How do you grip a protein surface that is both oily and acidic? Our target, a 2Fe-2S ferredoxin-type domain-containing protein from Gammaproteobacteria, offers a patch of leucine, isoleucine and proline bordered by glutamates. Our binder, a nanobody, has to cover the hydrocarbon without stranding the charges. Every verdict on binding here comes from a prediction, and the structures too are computed rather than measured.

Here is the target: MARIRINGGPWRKVMPGSSLLGLIKGRGGVPIHTSCGLGSCGSDIVLILSGMEHLSAPFPTELRTLAAEEAPANARLSCVTKLMDGDVEVEVPDYSLEQPAA

And here is the starting nanobody: QVQLQESGGGLVQAGGSLRLSCAASERLSSIEQMGWFRQGPGKEREFAAAIVRWRGRIYYADSVKGRFTISRDNDKNTVYLQMNSLKPDDTAVYYCAASKIATLTLVDREEEYDYWGQGTQVTVSS

Here is the predicted structure of the unmutated complex.
């Protein structure tokens, strides 16, 4: 059994092995910016509030991208991360608040 | 494991300024967010300000926005709270708190912080 909670919302039962990006963009999810889908850009960084041990291990490309972004220790790239089992809590940053009108 | 020590509290007249310091026992690079909470007489502890290492994001409670400034000094492993235009209502015990995870929109929740200082008293007289 696998469950996800996004941005403090309700816990949802999900299919083990689902990608975080798919769960976040899907039913019961929230908006998230995605530009590459390959784990080589930082546009889909999400924060793991609990349950990191239930996620697929990061590949070297993801680790390099997260390091280049100086991302938090609890960050993952949602496009290349899968929830394997158990429960995960995720916060999706609101990138619209960080981009001033110009 | 992270130990936090506040300093800089004291008595100040209304309109005055104080700078609080919070020294951490670990490098700030290993701490994802630090915050200041305060508890006034007869009140529940409330959020004042937080700083998140990632992209230098800073958050303030509405009651202190524009008067308080949070900052960090990585070389000194210290976070500061510069408090200007102090009012009697700012009288409180101020607590420094830290977390090893970043929680952006949840930075104002006490339960998101695992490490706490002992607090420093700030008293603002009229």
């Amino acid at each position: 059994m696998a469950r996800i909670r996004i941005n403090g919302g309700p816990w949802r039962k999900v299919m083990p092995g689902s990608s975080l990006l798919g769960l976040i963009k899907g039913r019961g999810g929230v908006p998230i910016h995605t530009s590459c889908g390959l784990g080589s850009c930082g546009s889909d960084i999400v924060l793991i509030l609990s349950g990191m041990e239930h996620l697929s291990a990061p590949f070297p490309t993801e680790l390099r991208t997260l390091a280049a972004e100086e991302a938090p220790a609890n960050a993952r790239l949602s496009c290349v991360t899968k929830l394997m089992d158990g429960d995960v809590e995720v916060e999706v940053p609101d990138y619209s608040l960080e981009q001033p009108a110009a | 494991q992270v130990q936090l020590q506040e300093s800089g509290g004291g008595l100040v007249q209304a309109g005055g300024s104080l700078r609080l310091s919070c020294a951490a026992s670990e490098r700030l690079s290993s701490i994802e967010q630090m915050g200041w909470f305060r508890q006034g007489p007869g009140k529940e502890r409330e959020f004042a300000a937080a700083i998140v290492r990632w992209r230098g994001r800073i958050y303030y409670a509405d009651s202190v926005k524009g008067r308080f400034t949070i900052s960090r000094d990585n070389d000194k492993n210290t976070v500061y709270l510069q408090m200007n235009s102090l009012k009697p209502d700012d009288t409180a015990v101020y607590y420094c708190a830290a977390s090893k995870i970043a929680t952006l929109t949840l930075v104002d929740r006490e339960e998101e912080y695992d490490y706490w200082g002992q607090g420093t008293q700030v008293t603002v007289s009229s």

Numbering is sequential along each chain, with no antibody scheme. At the outset, the binder's CDR2 lays Trp54 against target Ile45, Leu47, Ala71, Pro72 and Pro93, while nearby arginines pair with target glutamates. CDR3 runs past target Leu47, Leu49, Asn74 and Glu91. Substitutions are always in the binder, and each variant is made from, and compared with, the running best.

## Variant 1

R55W+I101R is predicted to be harmful. In CDR2, Arg55 forms salt bridges with target Glu69 and Glu98, and tryptophan trades these for packing against Tyr95 and Glu98. In CDR3, arginine keeps Ile101's contacts with target Leu49 and Asn74, but brings a charge beside a leucine. Either change could be the cost, and we keep the starting design.

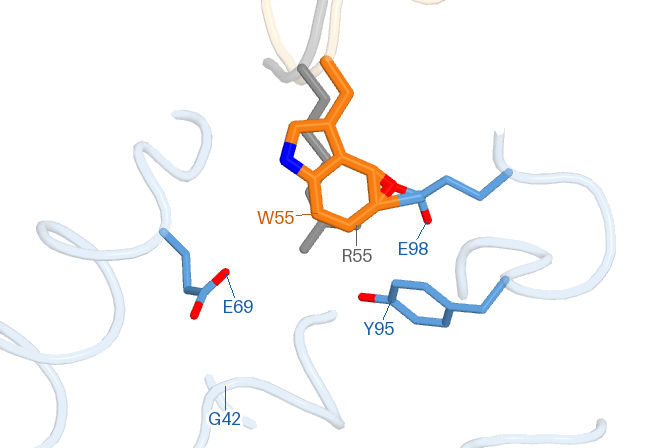
R55W near target Glu69, Tyr95 and Glu98, with the old side chain gray, the new one orange and the target's residues blue. Throughout, dashed lines are the polar contacts of just the one model drawn; the discussion ignores those that don't recur across predictions.

## Variant 2

G56R+T103I is computed to be favorable and becomes the running best. Position 56 in CDR2 makes no lasting contact before or after. Position 103 in CDR3 stays against target Leu49, where isoleucine plausibly suits a hydrocarbon neighbor better than threonine does. Nearby, binder Ala102 gains target Leu47, and Leu104 gains a backbone hydrogen bond to target Glu91, though some hydrogen bonds elsewhere go. We cannot divide the credit between the substitutions.

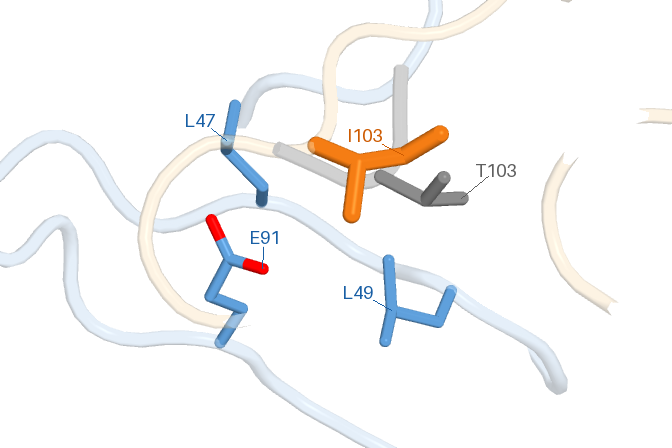
T103I beside target Leu47, Leu49 and Glu91.

## Variant 3

K100H+L104R, both in CDR3, is predicted to be very harmful. Lys100 only grazes target Ala73, and histidine has no regular partner. Leu104 rests on target Leu47 and Pro93; arginine keeps Leu47 and forms a salt bridge with Glu98, but gives up Pro93. The ion pair may be poor payment for disturbing a hydrophobic contact.

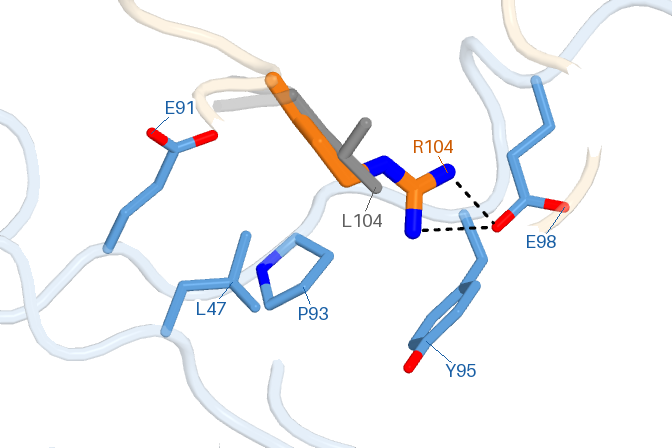
L104R among target Leu47, Glu91, Pro93 and Glu98.

## Variant 4

R57M is predicted to be harmless, with no real gain either. This CDR2 side chain moves from target Glu98 to Tyr95, and binder Ile58 picks up target Gln99, while Leu104 loses its backbone bond to target Glu91. The charge at 57 seems dispensable here, but the running best keeps its arginine.

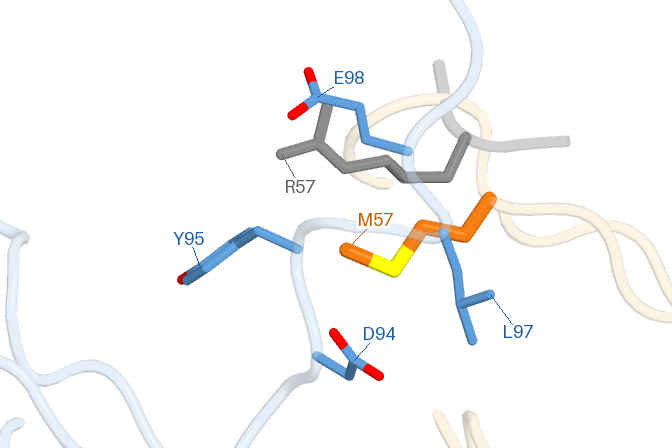
R57M near target Tyr95, Leu97 and Glu98.

## Variant 5

For R53M+I101T, the computed outcome is strongly unfavorable. In the running best, Arg53 of CDR2 hydrogen-bonds to the backbone of target Glu70, and Ile101 leans on target Asn74. Methionine's side chain cannot donate that bond, and threonine offers less nonpolar surface. The variant has no reliable placement on the target, so we cannot inspect its new contacts.

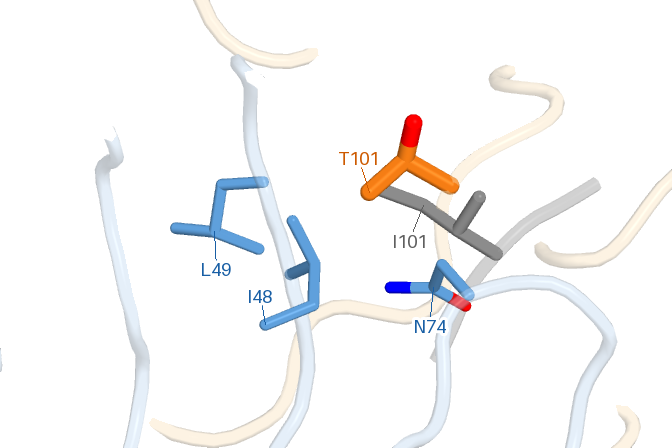
I101T with target Ile48, Leu49 and Asn74.

## Variant 6

Y59F+I101T is also predicted to be very harmful. Phenylalanine loses the faint contact between Tyr59, in CDR2, and target Gln99. Thr101 still meets target Asn74, but binder Ala102 comes off target Leu47 and binder Leu106 off target Asn7. Two poor variants share I101T, which makes it a suspect, although it is never tested alone.

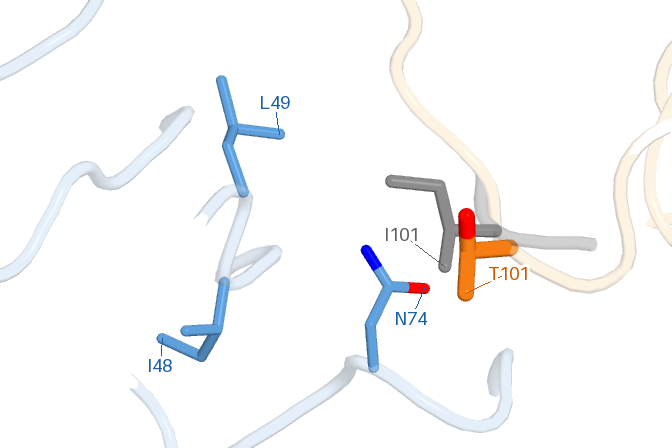
I101T in this variant, beside target Ile48, Leu49 and Asn74.

## Variant 7

L104I, on its own, is predicted to be helpful, and we carry it forward. Isoleucine keeps leucine's contacts with target Leu47 and Pro93 and the backbone bond to Glu91, and adds Tyr95. These side chains are isomers, so the likely explanation is shape: branching next to the backbone may fit this surface better, and it favors an extended chain.

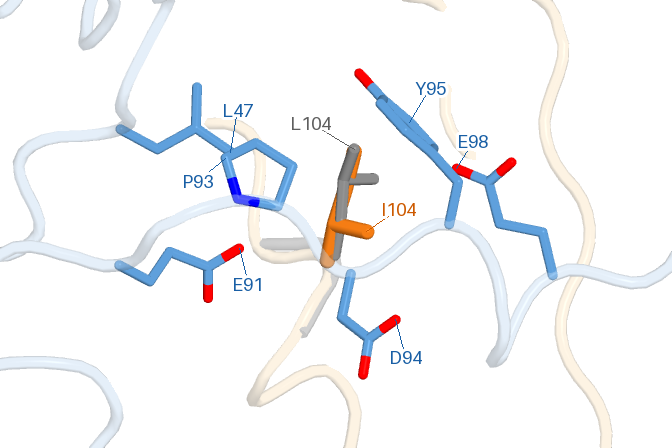
L104I among target Leu47, Glu91, Pro93 and Tyr95.

## Variant 8

W54M+R109E is computed to be strongly unfavorable. Trp54 covers target Ile45, Leu47, Ala71 and Pro72 and hydrogen-bonds to the backbone of Glu69; methionine has neither its broad ring nor its donor. In CDR3, reversing Arg109's charge could relieve repulsion from target Arg5, but it forfeits a salt bridge with target Glu89. No trustworthy arrangement emerges to tell us which matters more.

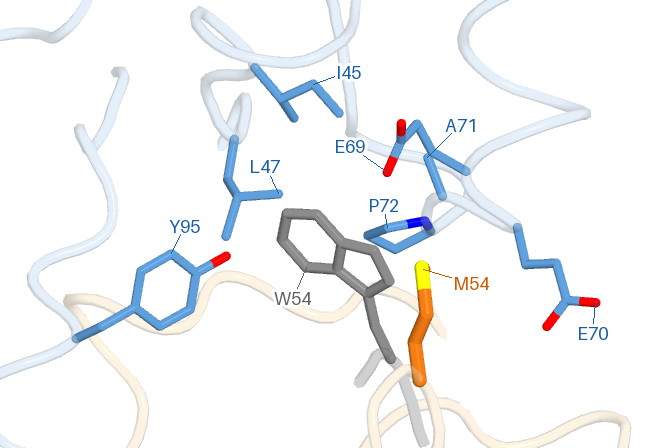
W54M, with the variant laid onto the earlier design's pose, near target Ile45, Leu47, Glu69, Ala71 and Pro72.

## Variant 9

The prediction for A102W+I104M is a very harmful one, and the docking becomes uncertain. Ala102 tucks against target Leu47 and Pro72, with its backbone bonded to Asn74, so there may be no room for tryptophan. Methionine also removes the branched shape that sits on target Leu47, Pro93 and Tyr95.

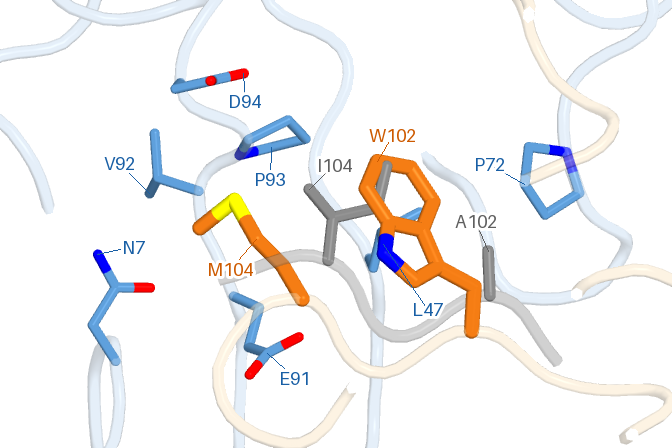
A102W and I104M near target Leu47, Pro72, Glu91 and Pro93.

## Variant 10

I103K+E112F is computed to be strongly unfavorable. Lysine still lies on target Leu49, but puts a charge by that nonpolar side chain. Phenylalanine, in CDR3, removes Glu112's like-charge approach to target Glu89, yet loses its contact with Leu49. Binder Ile101 also leaves target Leu49, and Ile104 leaves target Pro93, suggesting that the loop's hydrophobic seating loosens.

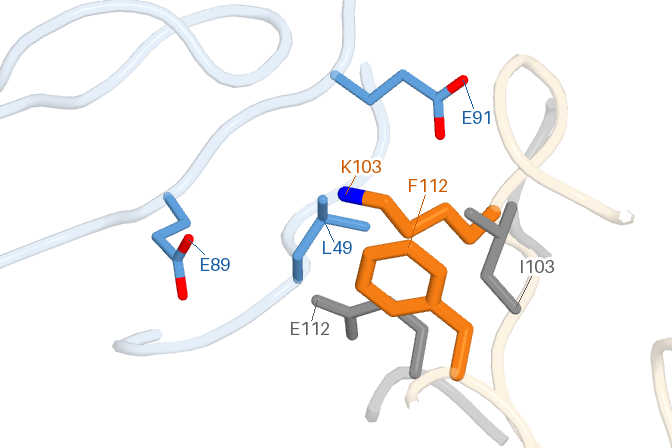
I103K and E112F around target Leu49, Glu89 and Glu91.

## Variant 11

Y59K+A102F is predicted to be very harmful. Lysine replaces a ring that now rests on target Leu97, and phenylalanine asks for space where Ala102 meets target Leu47 and Pro72. Again a bulky residue at 102 comes with no dependable binding geometry, though the lysine may contribute.

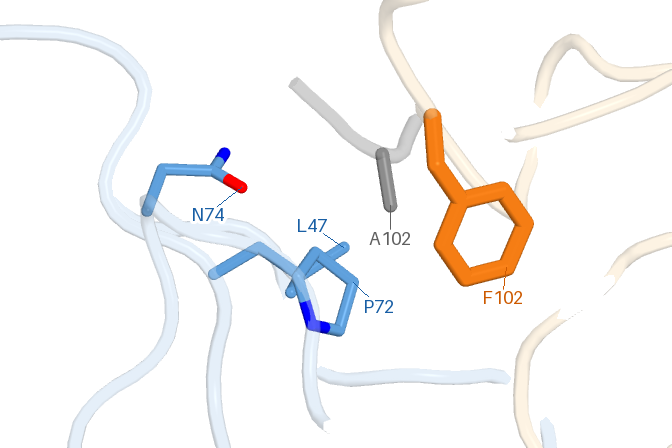
A102F beside target Leu47, Pro72 and Asn74.

## Variant 12

R55Y+T105N is computed to be unfavorable. Tyrosine reduces Arg55's salt bridge with target Glu69 to a hydrogen bond and drops the bond to Tyr95. In CDR3, asparagine keeps Thr105's links to target Glu91 and the Val92 backbone, and gains a hydrogen bond to Asn7, but loses the one to the Asp94 backbone. Binder Ile104 also slips off target Pro93. Both substitutions may weaken the polar network.

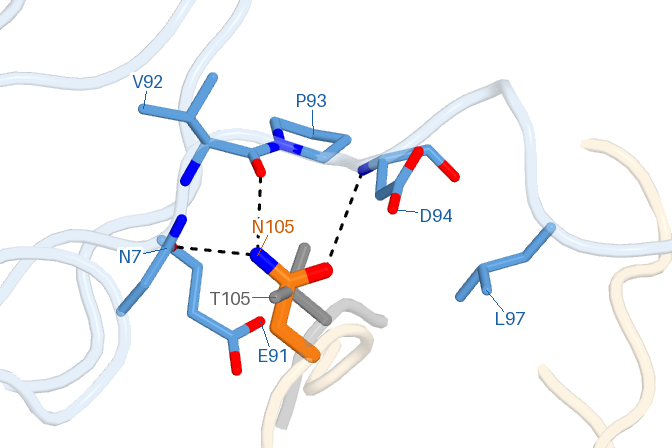
T105N among target Asn7, Glu91, Val92 and Asp94.

## Variant 13

I58V+Y59H is predicted to be helpful and gives us a new running best. Ile58 only brushes target Glu98 and Gln99, whereas valine nestles against Gln99 and Ala101 and bonds backbone to backbone with Gln99. Histidine exchanges tyrosine's packing on target Leu97 for a hydrogen bond to its backbone and a contact with Glu98. Binder Arg56 now bonds to target Ala101 through the backbones, and Arg55 switches its salt bridge from target Glu69 to Glu98. Together, the smaller side chains seem to let CDR2 pair with the target's C-terminal tail.

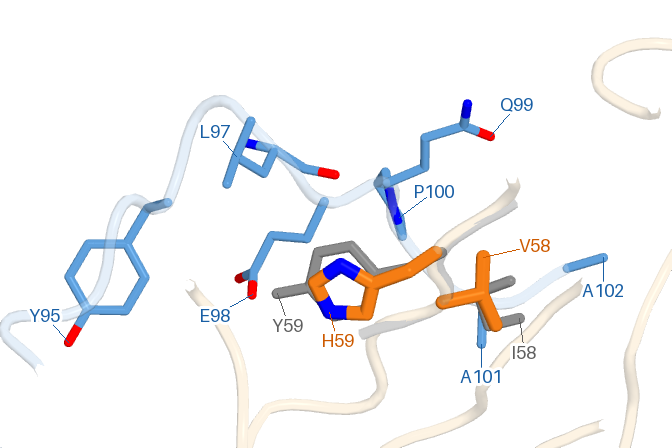
I58V and Y59H along target Leu97, Glu98, Gln99 and Ala101.

## Variant 14

L106R+R109Q is predicted to be very harmful. Leu106, in CDR3, lies on target Asn7 with a backbone bond to Glu91; arginine loses both and merely skims Leu49 and Glu89. Glutamine ends the repulsion between Arg109 and target Arg5 but finds no partner. Binder Val58 and His59 also lose their bonds to the tail, so the disturbance appears to spread.

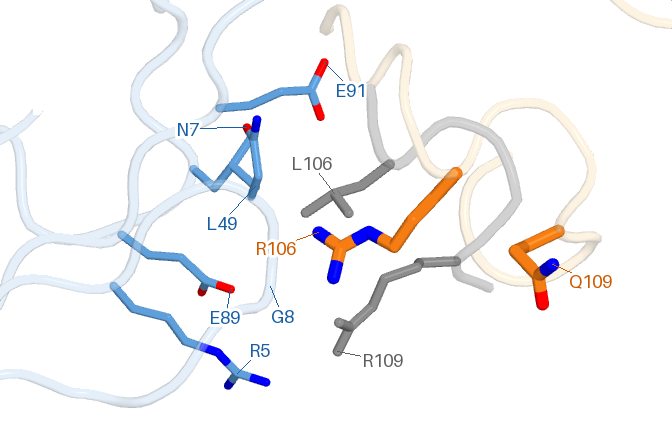
L106R and R109Q near target Arg5, Asn7, Leu49, Glu89 and Glu91.

## Variant 15

R53K+T105N is computed to be strongly unfavorable. Lysine keeps the charge but loses Arg53's bond to the backbone of target Glu70, hinting that arginine's reach and geometry matter. Asn105 again gains a bond to target Asn7 and loses the one to Asp94. Binder Trp54 and His59 lose their hydrogen bonds too, and neither substitution can be singled out.

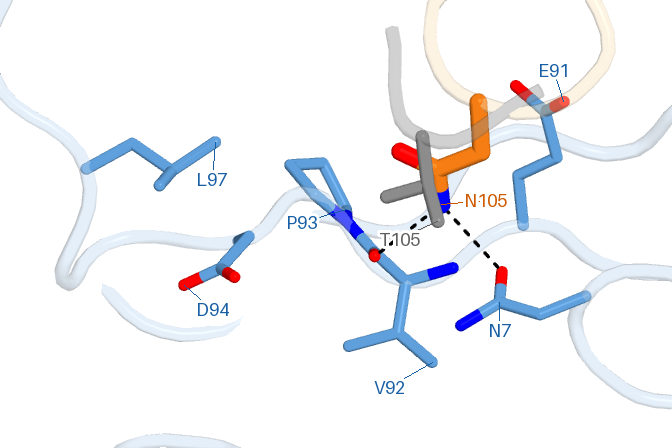
T105N in this variant, with target Asn7, Glu91, Val92 and Asp94.

## Variant 16

R56T+I104T is predicted to be very harmful. Thr56 lacks Arg56's backbone bond to target Ala101 and just grazes Pro100. Thr104 adds a hydrogen bond to target Glu91 but surrenders isoleucine's contacts with Leu47, Pro93 and Glu98. Threonine branches as isoleucine does, so branching without nonpolar bulk is probably not enough.

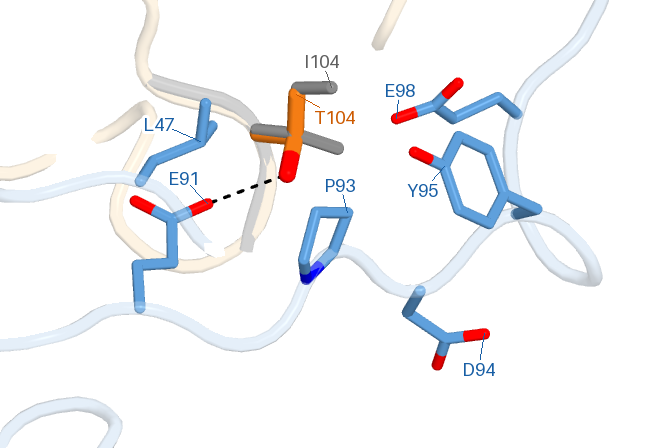
I104T among target Leu47, Glu91, Pro93 and Glu98.

## Variant 17

A102L alone is computed to be strongly unfavorable, and the complex can no longer be modelled with confidence. This time the effect belongs to one position. Leucine is as welcome chemically as alanine beside target Leu47 and Pro72, so the likely problem is size, which would fit the tryptophan and phenylalanine results too.

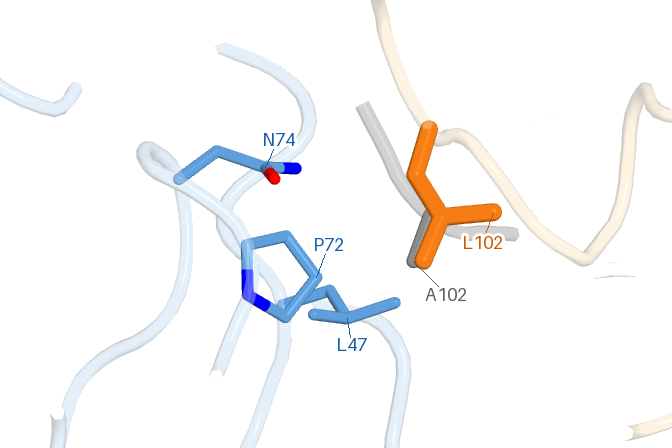
A102L next to target Leu47, Pro72 and Asn74.

## Variant 18

V58T+I104Y is predicted to be very harmful. Threonine resembles valine in shape, yet it loses the backbone bond to target Gln99 and hardly meets the tail. Tyr104 keeps target Pro93, reaches Tyr95 and hydrogen-bonds to Glu98, but abandons Leu47. As with arginine and threonine at 104, a new polar bond accompanies a lost hydrophobic contact.

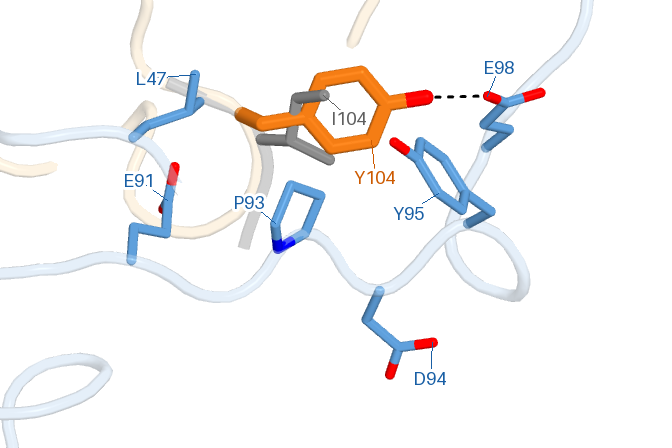
I104Y among target Leu47, Pro93, Tyr95 and Glu98.

## Variant 19

K100L+E112D is computed to be strongly unfavorable. Leucine loses Lys100's fleeting contact with target Ala73, and the shorter aspartate scarcely reaches target Leu49, where Glu112 rests. These small changes do not explain so large a drop.

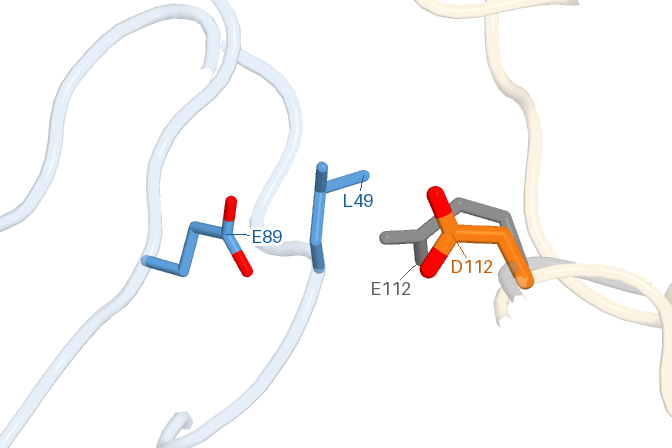
E112D near target Leu49 and Glu89.

## What this target wants

The best design overall is variant 13, carrying G56R+I58V+Y59H+T103I+L104I. It has a confidently modelled interface and is predicted to bind far better than the start.

Its sequence is: QVQLQESGGGLVQAGGSLRLSCAASERLSSIEQMGWFRQGPGKEREFAAAIVRWRRRVHYADSVKGRFTISRDNDKNTVYLQMNSLKPDDTAVYYCAASKIAIITLVDREEEYDYWGQGTQVTVSS

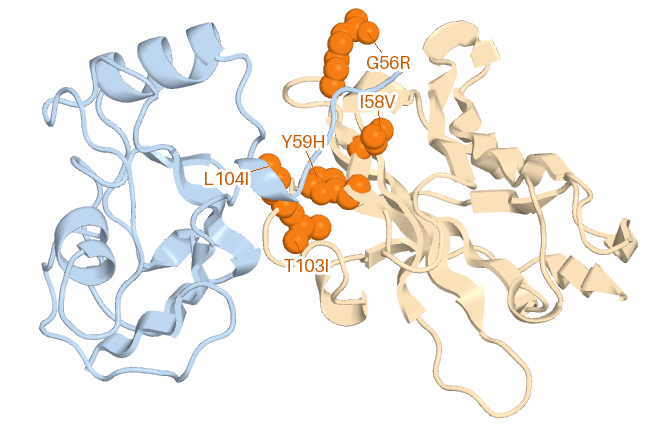
The whole final complex, with the target pale blue, the binder pale orange and the side chains that differ from the start as orange spheres.

The predictions favor a closely fitted hydrophobic center over target Leu47, Leu49, Pro72 and Pro93. On the binder, that means a broad aromatic at 54, isoleucines at 101, 103 and 104, and a small residue at 102. The firmest evidence is for Ala102 and Ile104, where single substitutions isolate the effect; the other preferences are inferred from pairs.

Around that center, they favor hydrogen bonds to the target's backbone: Arg53 to target Glu70, Thr105 to target Val92 and Asp94, and Arg56, Val58 and His59 along the tail. Binder residues 104 to 106 hold target Glu91 through their own backbone, and Arg55 supplies a positive charge for the acidic rim, while position 57 tolerates methionine.

They argue against bulk at 102, against charged or polar side chains in the hydrophobic center, and against giving up close packing to gain a salt bridge or to remove a like-charge neighbor.